# A nanobody against a bacterial heavy-metal-associated domain

This site asks a binder to grip a surface with few large hydrophobic side chains. It consists of two helical stretches and the loops beside them, rich in small and polar residues, so a partner has to repay the cost of displacing water through close fit and well-placed hydrogen bonds. The target is a bacterial heavy-metal-associated domain-containing protein, or one domain of it.

Target sequence: MYMTTINISNMKCNGCVTNAKKALEDLPGLESVEVDLQQANAVLTGNFNLDDALQRLTEAGYPAERAD

Starting nanobody: QVQLVESGGGLVRTGGSLRLSCAASGSDLDDLVFKWYRQAPGLQREWIATIVPYGGTAYASSVEGRFTGSRENEETVYLYLNNLEPEDTAVYYCEVVDLDTKESYWGQGTQVTVSS

The predicted pose of the binder on its target:
């Protein structure tokens, strides 16, 4: 089980956070998503395909990339 | 209920430009996400752009730098198609997603044809 931090663009409000989480809702292997709206990042926990996660967020309007 | 009106498609020459529009109407039009897709004959529908509330945009790599989405207001967005090539020929679709209800609505599509 891994923790992966990602930076998320365009995420400006709590509605945006909810929508971003929903874009990841059915990602296989994802166990949790902890979003920090003020830092514009999220910590994803689980054993999942990161490229799939980033693509889902981008298509939802929230371009994302692995931190560091 | 949300209704969509797409427009702006047409025939242009290679290197030309078009502006597509997607206008939503209905009773609850706050917090709409507009998505643009296209579908060429015989191919799967391809996501190309998303415009979120507050003006944020995201683009597929195939169109980034050539296509620009803008939100004119809560109900209307444009997609500016620049430097068009024949491979951009497709039916372009708008999808609207209501963030509160999670329901989505689709337009009927507008044809874009790029000639050499």

Residues are numbered sequentially along each chain, not by an antibody scheme. Structures and effects alike come from comparing computed predictions, not from measurement.

At the outset, the binder's framework Trp47 and CDR2 residues Thr50, Val52 and Ala58 cover the target from Thr58 to Pro63. The binder's Tyr54, Thr57 and Leu99 meet target Cys13, Asn10 and Asn19, respectively. Each mutant is built on, and compared with, the working design, meaning the best so far.

## CDR2 and the neighbouring loops

The mutant with asparagine in place of Thr50 is predicted to perform far worse than the working design. The binder's threonine hydrogen-bonds to the backbone of target Glu59 and packs against Ala60 and Gly61, whereas the mutant has no reliable placement on the target. Asparagine can also donate a hydrogen bond, but its longer reach and lack of a methyl group probably fit this spot poorly.

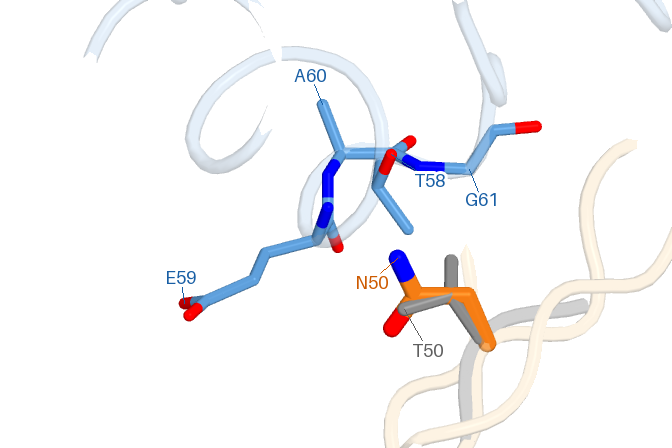
Asparagine in place of Thr50, overlaid on the earlier pose near target Thr58 to Gly61, with the old side chain gray, the new one orange and target residues blue. Throughout, dashed lines are the polar contacts of just the one model drawn; the discussion ignores those that don't recur across predictions.

With tyrosine in place of Lys35 and glutamate in place of Lys102, the modelled association deteriorates sharply. The binder's Lys35 only grazes target Glu59 and Ala60, and its Lys102 grazes target Lys22. No convincing complex emerges, so the loss cannot be assigned to the added ring or to the charge reversal.

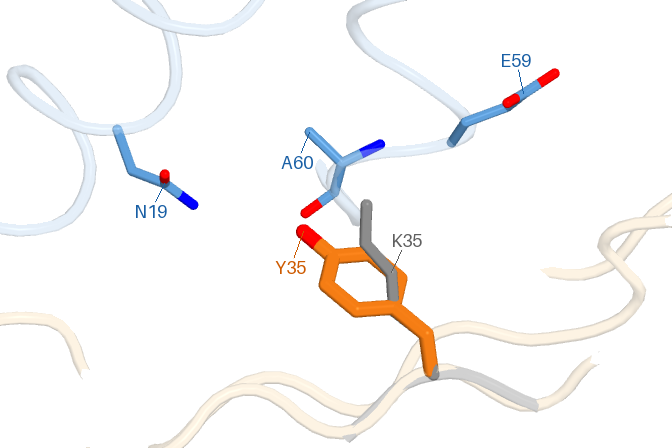
Tyrosine in place of Lys35, overlaid on the earlier pose near target Asn19, Glu59 and Ala60.

Serine in place of Gly56 reduces predicted affinity. The binder's glycine makes only marginal contact with target Asn10, and the mutant's position on the target is uncertain. The contacts do not explain the loss.

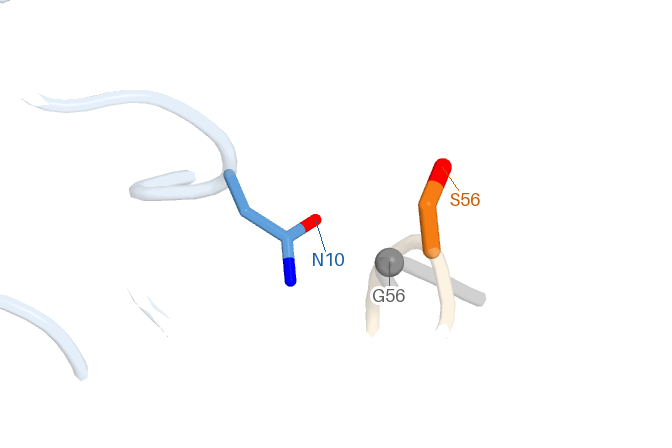
Serine in place of Gly56, beside target Asn10.

The mutant with histidine in place of Gly56 and glutamine in place of Leu99 is expected to perform far worse, and it finds no dependable pose. The binder's Leu99 rests against target Asn19, and a polar amide may replace that greasy surface badly. The histidine near target Asn10 could equally be responsible.

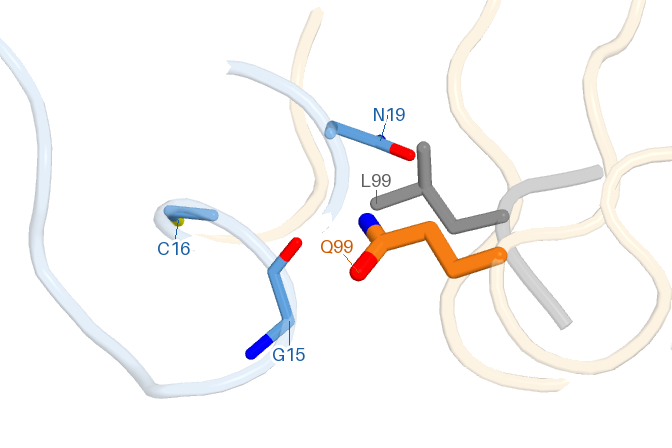
Glutamine in place of Leu99, with target Gly15, Cys16 and Asn19.

With phenylalanine in place of Ala58, the predicted association deteriorates greatly. The binder's alanine sits against target Gly61 and Pro63, while the mutant cannot be placed with confidence. A methyl group suits a close approach to this loop, and a benzyl group probably needs more room than there is.

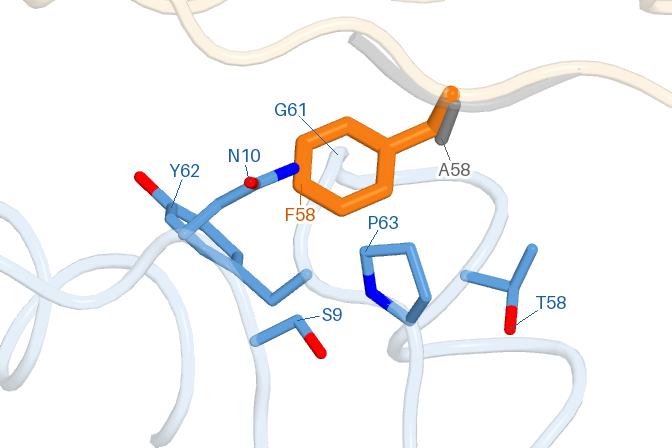
Phenylalanine in place of Ala58, overlaid on the earlier pose near target Asn10, Thr58, Gly61 and Pro63.

Isoleucine in place of Gly56, together with proline in place of Asp100, greatly reduces predicted affinity and leaves the binding mode unresolved. The binder's Gly56 scarcely reaches target Asn10, and Asp100 has no consistent target contact. Both new residues restrict the backbone, so either might distort its loop.

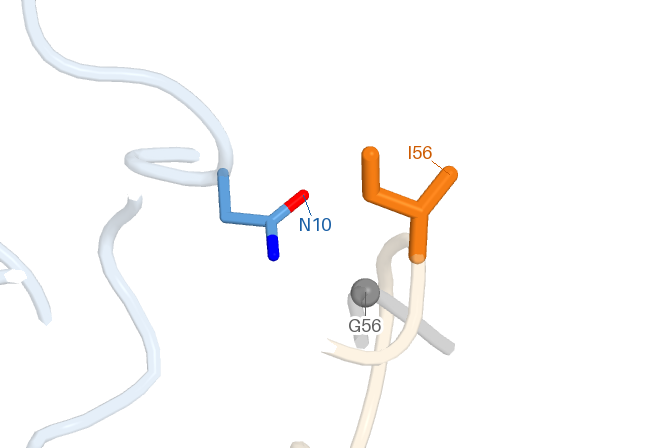
Isoleucine in place of Gly56, beside target Asn10.

The mutant with leucine in place of Lys35 and glutamate in place of Gly56 is computed to perform far worse, again without a trustworthy pose. The original residues only brush the target, at Glu59 and Ala60 and at Asn10, respectively. Losing a positive charge near target Glu59 could matter, but this pair does not isolate it.

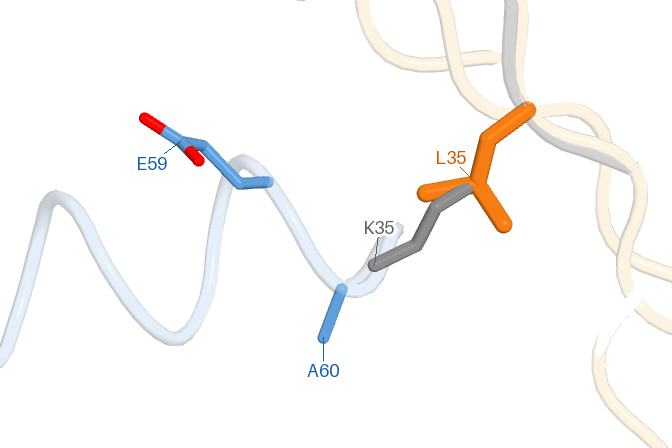
Leucine in place of Lys35, overlaid on the earlier pose near target Glu59 and Ala60.

## Binder position 58 and the CDR3 face

With serine in place of Ala58 and glutamine in place of Lys102, the modelled association improves. Where the binder's alanine packs on target Gly61 and Pro63, serine packs on target Thr58 and Pro63 and hydrogen-bonds to the Thr58 backbone. Where the binder's lysine grazes target Lys22, glutamine lies along Thr18, Asn19 and Lys22, with hydrogen bonds to Asn19 and the Gly15 backbone.

Serine adds a donor with little bulk, and glutamine offers a neutral amide where two positive charges were close together. Either may account for the gain, and both substitutions enter the working design.

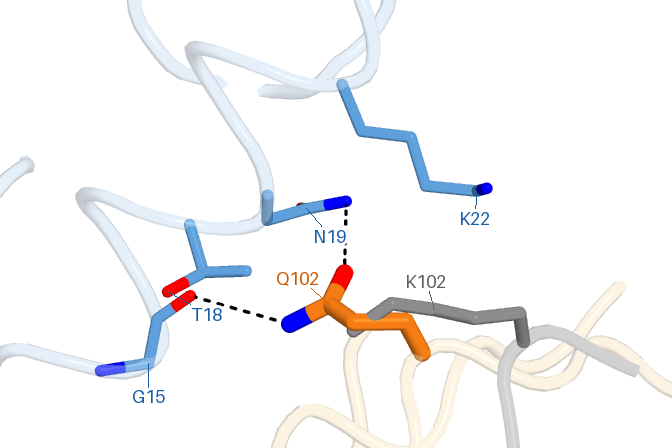
Glutamine in place of Lys102, with target Gly15, Thr18, Asn19 and Lys22.

Tyrosine in place of Ser58 sharply reduces predicted affinity. The binder's serine bonds to the backbone of target Thr58 and fits against Pro63, but the mutant has no credible pose. Tyrosine keeps a hydroxyl, though at the far end of a ring, and like phenylalanine it is probably too large.

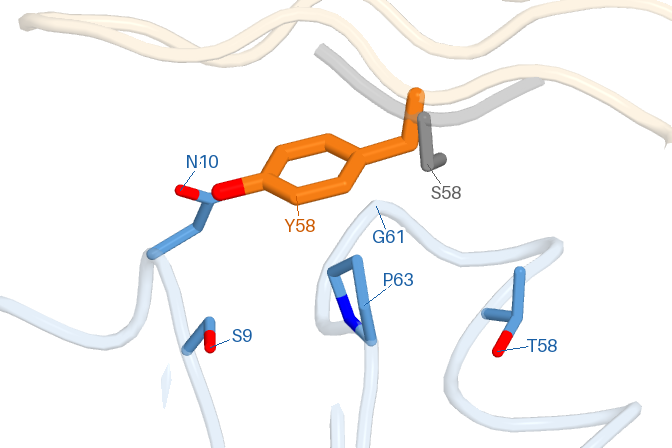
Tyrosine in place of Ser58, overlaid on the earlier pose near target Asn10, Thr58, Gly61 and Pro63.

The mutant with valine in place of Leu99 is predicted to perform worse. The binder's leucine now spans target Gly15 and Asn19, while valine reaches only Asn19. Elsewhere, the binder's Ser58 gains contact with target Gly61, but Trp47 loses a hydrogen bond to the Glu59 backbone, Val52 leaves Asn10 and Gln102 leaves Thr18. The shorter side chain seems to shift the seating of the whole binder.

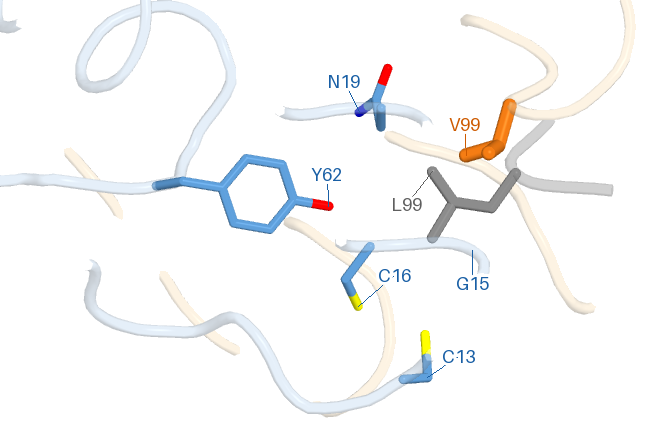
Valine in place of Leu99, with target Cys13, Gly15, Cys16, Asn19 and Tyr62.

With leucine in place of Tyr54 and isoleucine in place of Ser58, the computed association deteriorates severely. The binder's tyrosine covers target Lys12 and Cys13, whereas leucine makes no lasting contact. Isoleucine packs on target Gly61 and Pro63 but cannot supply serine's hydrogen bond. The binder's Trp47 also loses target Thr58 and its bond to Glu59, and Thr50 loses Ala60. Both ends of CDR2 are affected, so neither substitution can be singled out.

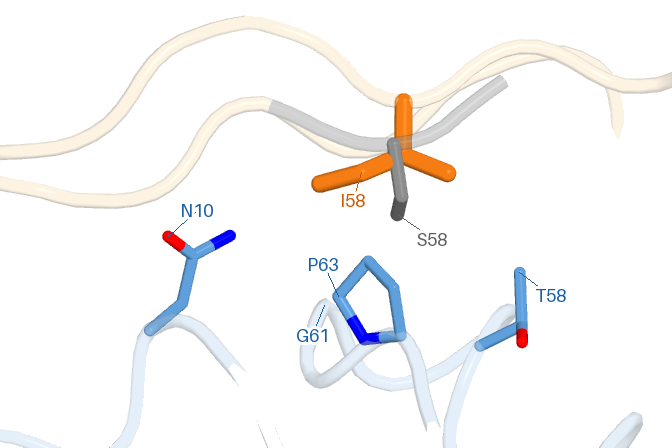
Isoleucine in place of Ser58, with target Asn10, Thr58, Gly61 and Pro63.

Arginine in place of Tyr54, combined with isoleucine in place of Leu99, reduces predicted affinity. Arginine gives up the ring's packing on target Lys12 and Cys13 and merely skims Cys13, perhaps repelled by the lysine. Isoleucine keeps leucine's contacts with target Gly15 and Asn19. The binder's Ser58 picks up target Gly61, but Trp47 loses its bond to Glu59, and Gln102 no longer packs on Thr18 or Asn19. Similar shifts accompany valine, so branching next to the backbone at position 99 may contribute.

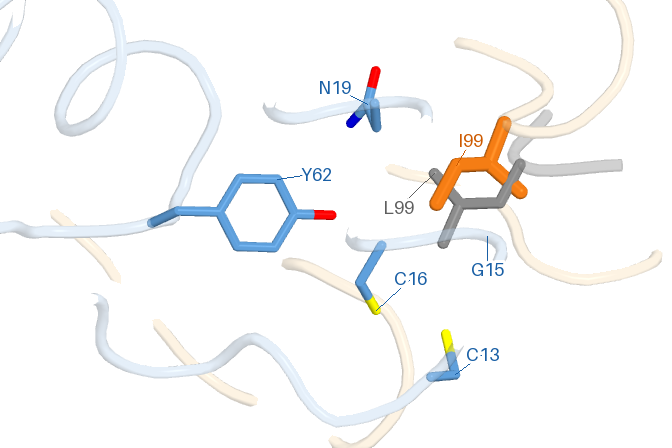
Isoleucine in place of Leu99, with target Cys13, Gly15, Cys16, Asn19 and Tyr62.

## Around target Asn10 and the cysteine helix

The mutant with tyrosine in place of Thr57 is predicted to perform on par with the working design. In this background, either binder residue only brushes target Asn10 and Pro63, which suggests that the side chain points largely into solvent. Threonine is retained.

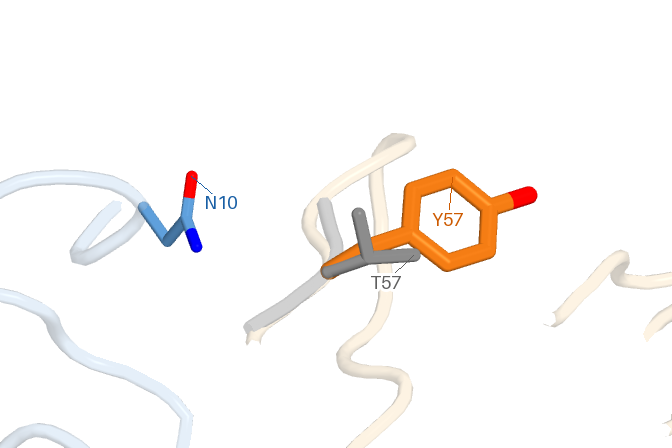
Tyrosine in place of Thr57, beside target Asn10.

With asparagine in place of Val52, the modelled association deteriorates steeply. The binder's valine nestles against target Asn10 and Gly61, while the mutant has no well-defined placement. An amide here would probably shed water without finding partners, a cost that valine avoids.

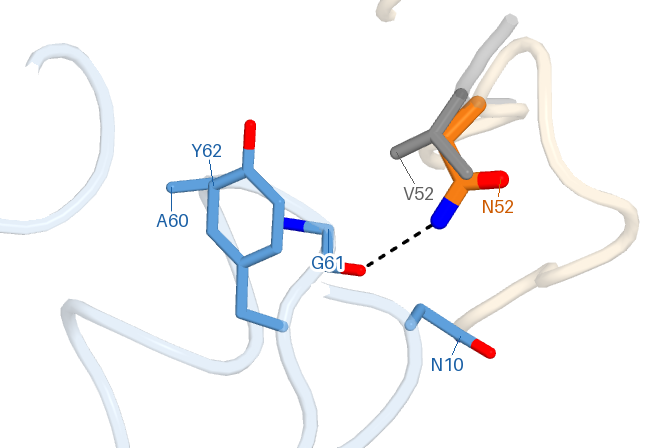
Asparagine in place of Val52, with target Asn10, Ala60, Gly61 and Tyr62.

Aspartate in place of Gly56 enhances predicted affinity. The binder's faint contact with target Asn10 becomes a hydrogen bond from the backbone of residue 56. The carboxylate may act indirectly by settling the loop, although the contacts do not show why it differs from serine, which was tried in an earlier background. Asp56 joins the working design.

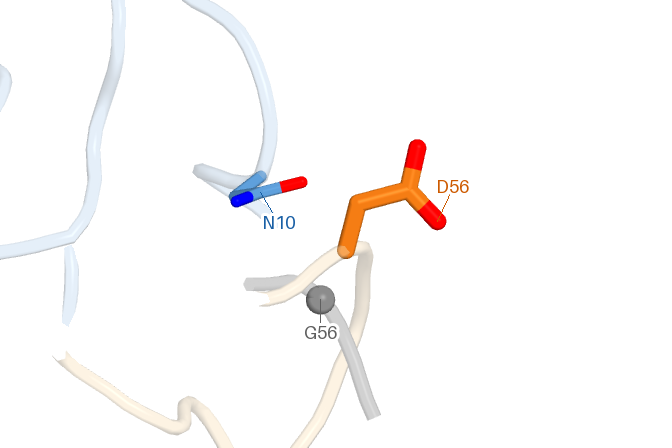
Aspartate in place of Gly56, beside target Asn10.

The mutant with tryptophan in place of Lys35 and methionine in place of Leu99 is expected to perform far worse, and its pose is indeterminate. The binder's Leu99 now fits against target Gly15, Cys16 and Asn19, and Lys35 still grazes Glu59 and Ala60. Flexible methionine may fill that space less well, or the indole may crowd the interface.

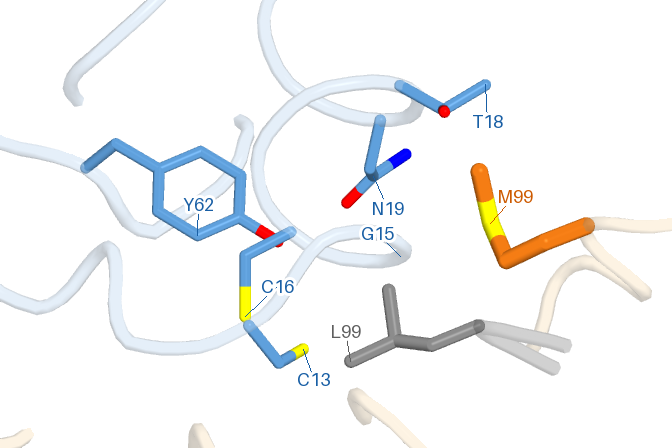
Methionine in place of Leu99, overlaid on the earlier pose near target Gly15, Cys16, Asn19 and Tyr62.

## The assembled interface

The best design carries aspartate in place of Gly56, serine in place of Ala58 and glutamine in place of Lys102. It is predicted to bind far better than the starting nanobody, with moderate confidence in the interface.

Final nanobody: QVQLVESGGGLVRTGGSLRLSCAASGSDLDDLVFKWYRQAPGLQREWIATIVPYGDTSYASSVEGRFTGSRENEETVYLYLNNLEPEDTAVYYCEVVDLDTQESYWGQGTQVTVSS

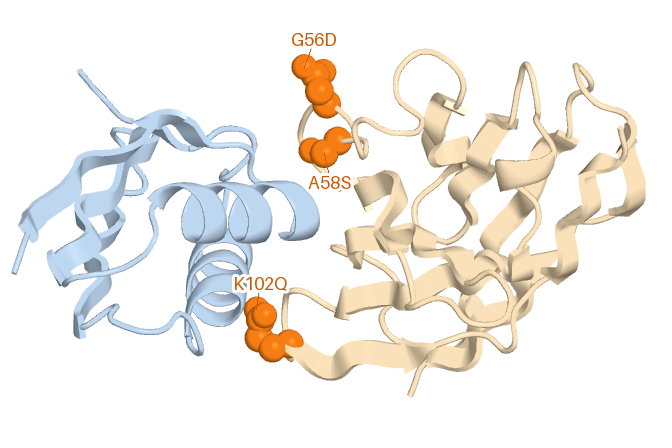
The whole final complex, with the target pale blue, the binder pale orange and the side chains that differ from the start as orange spheres.

The predictions favor close packing combined with backbone hydrogen bonds. The binder's Trp47 and Thr50 cover target Thr58 to Gly61, and both bond to the Glu59 backbone. A compact hydrophobe, Val52, suits target Asn10 and Gly61, while Asp56 holds Asn10 through its own backbone. The ring of binder Tyr54 lies on target Lys12 and Cys16.

On the cysteine helix, the predictions favor leucine at binder position 99, against target Gly15, Cys16 and Asn19. The neutral amide of binder Gln102 bonds to the Gly15 backbone and packs on Thr18 and Asn19, while its own backbone bonds to Lys22. Binder position 58 appears to need a small residue, although serine is not among the main contacts in the final model. Position 57 tolerates a ring.

The predictions argue against asparagine at binder positions 50 or 52, bulk at 58 and shortening Leu99. Keeping Lys35 and Tyr54 also looks prudent, though each is only ever replaced alongside another substitution.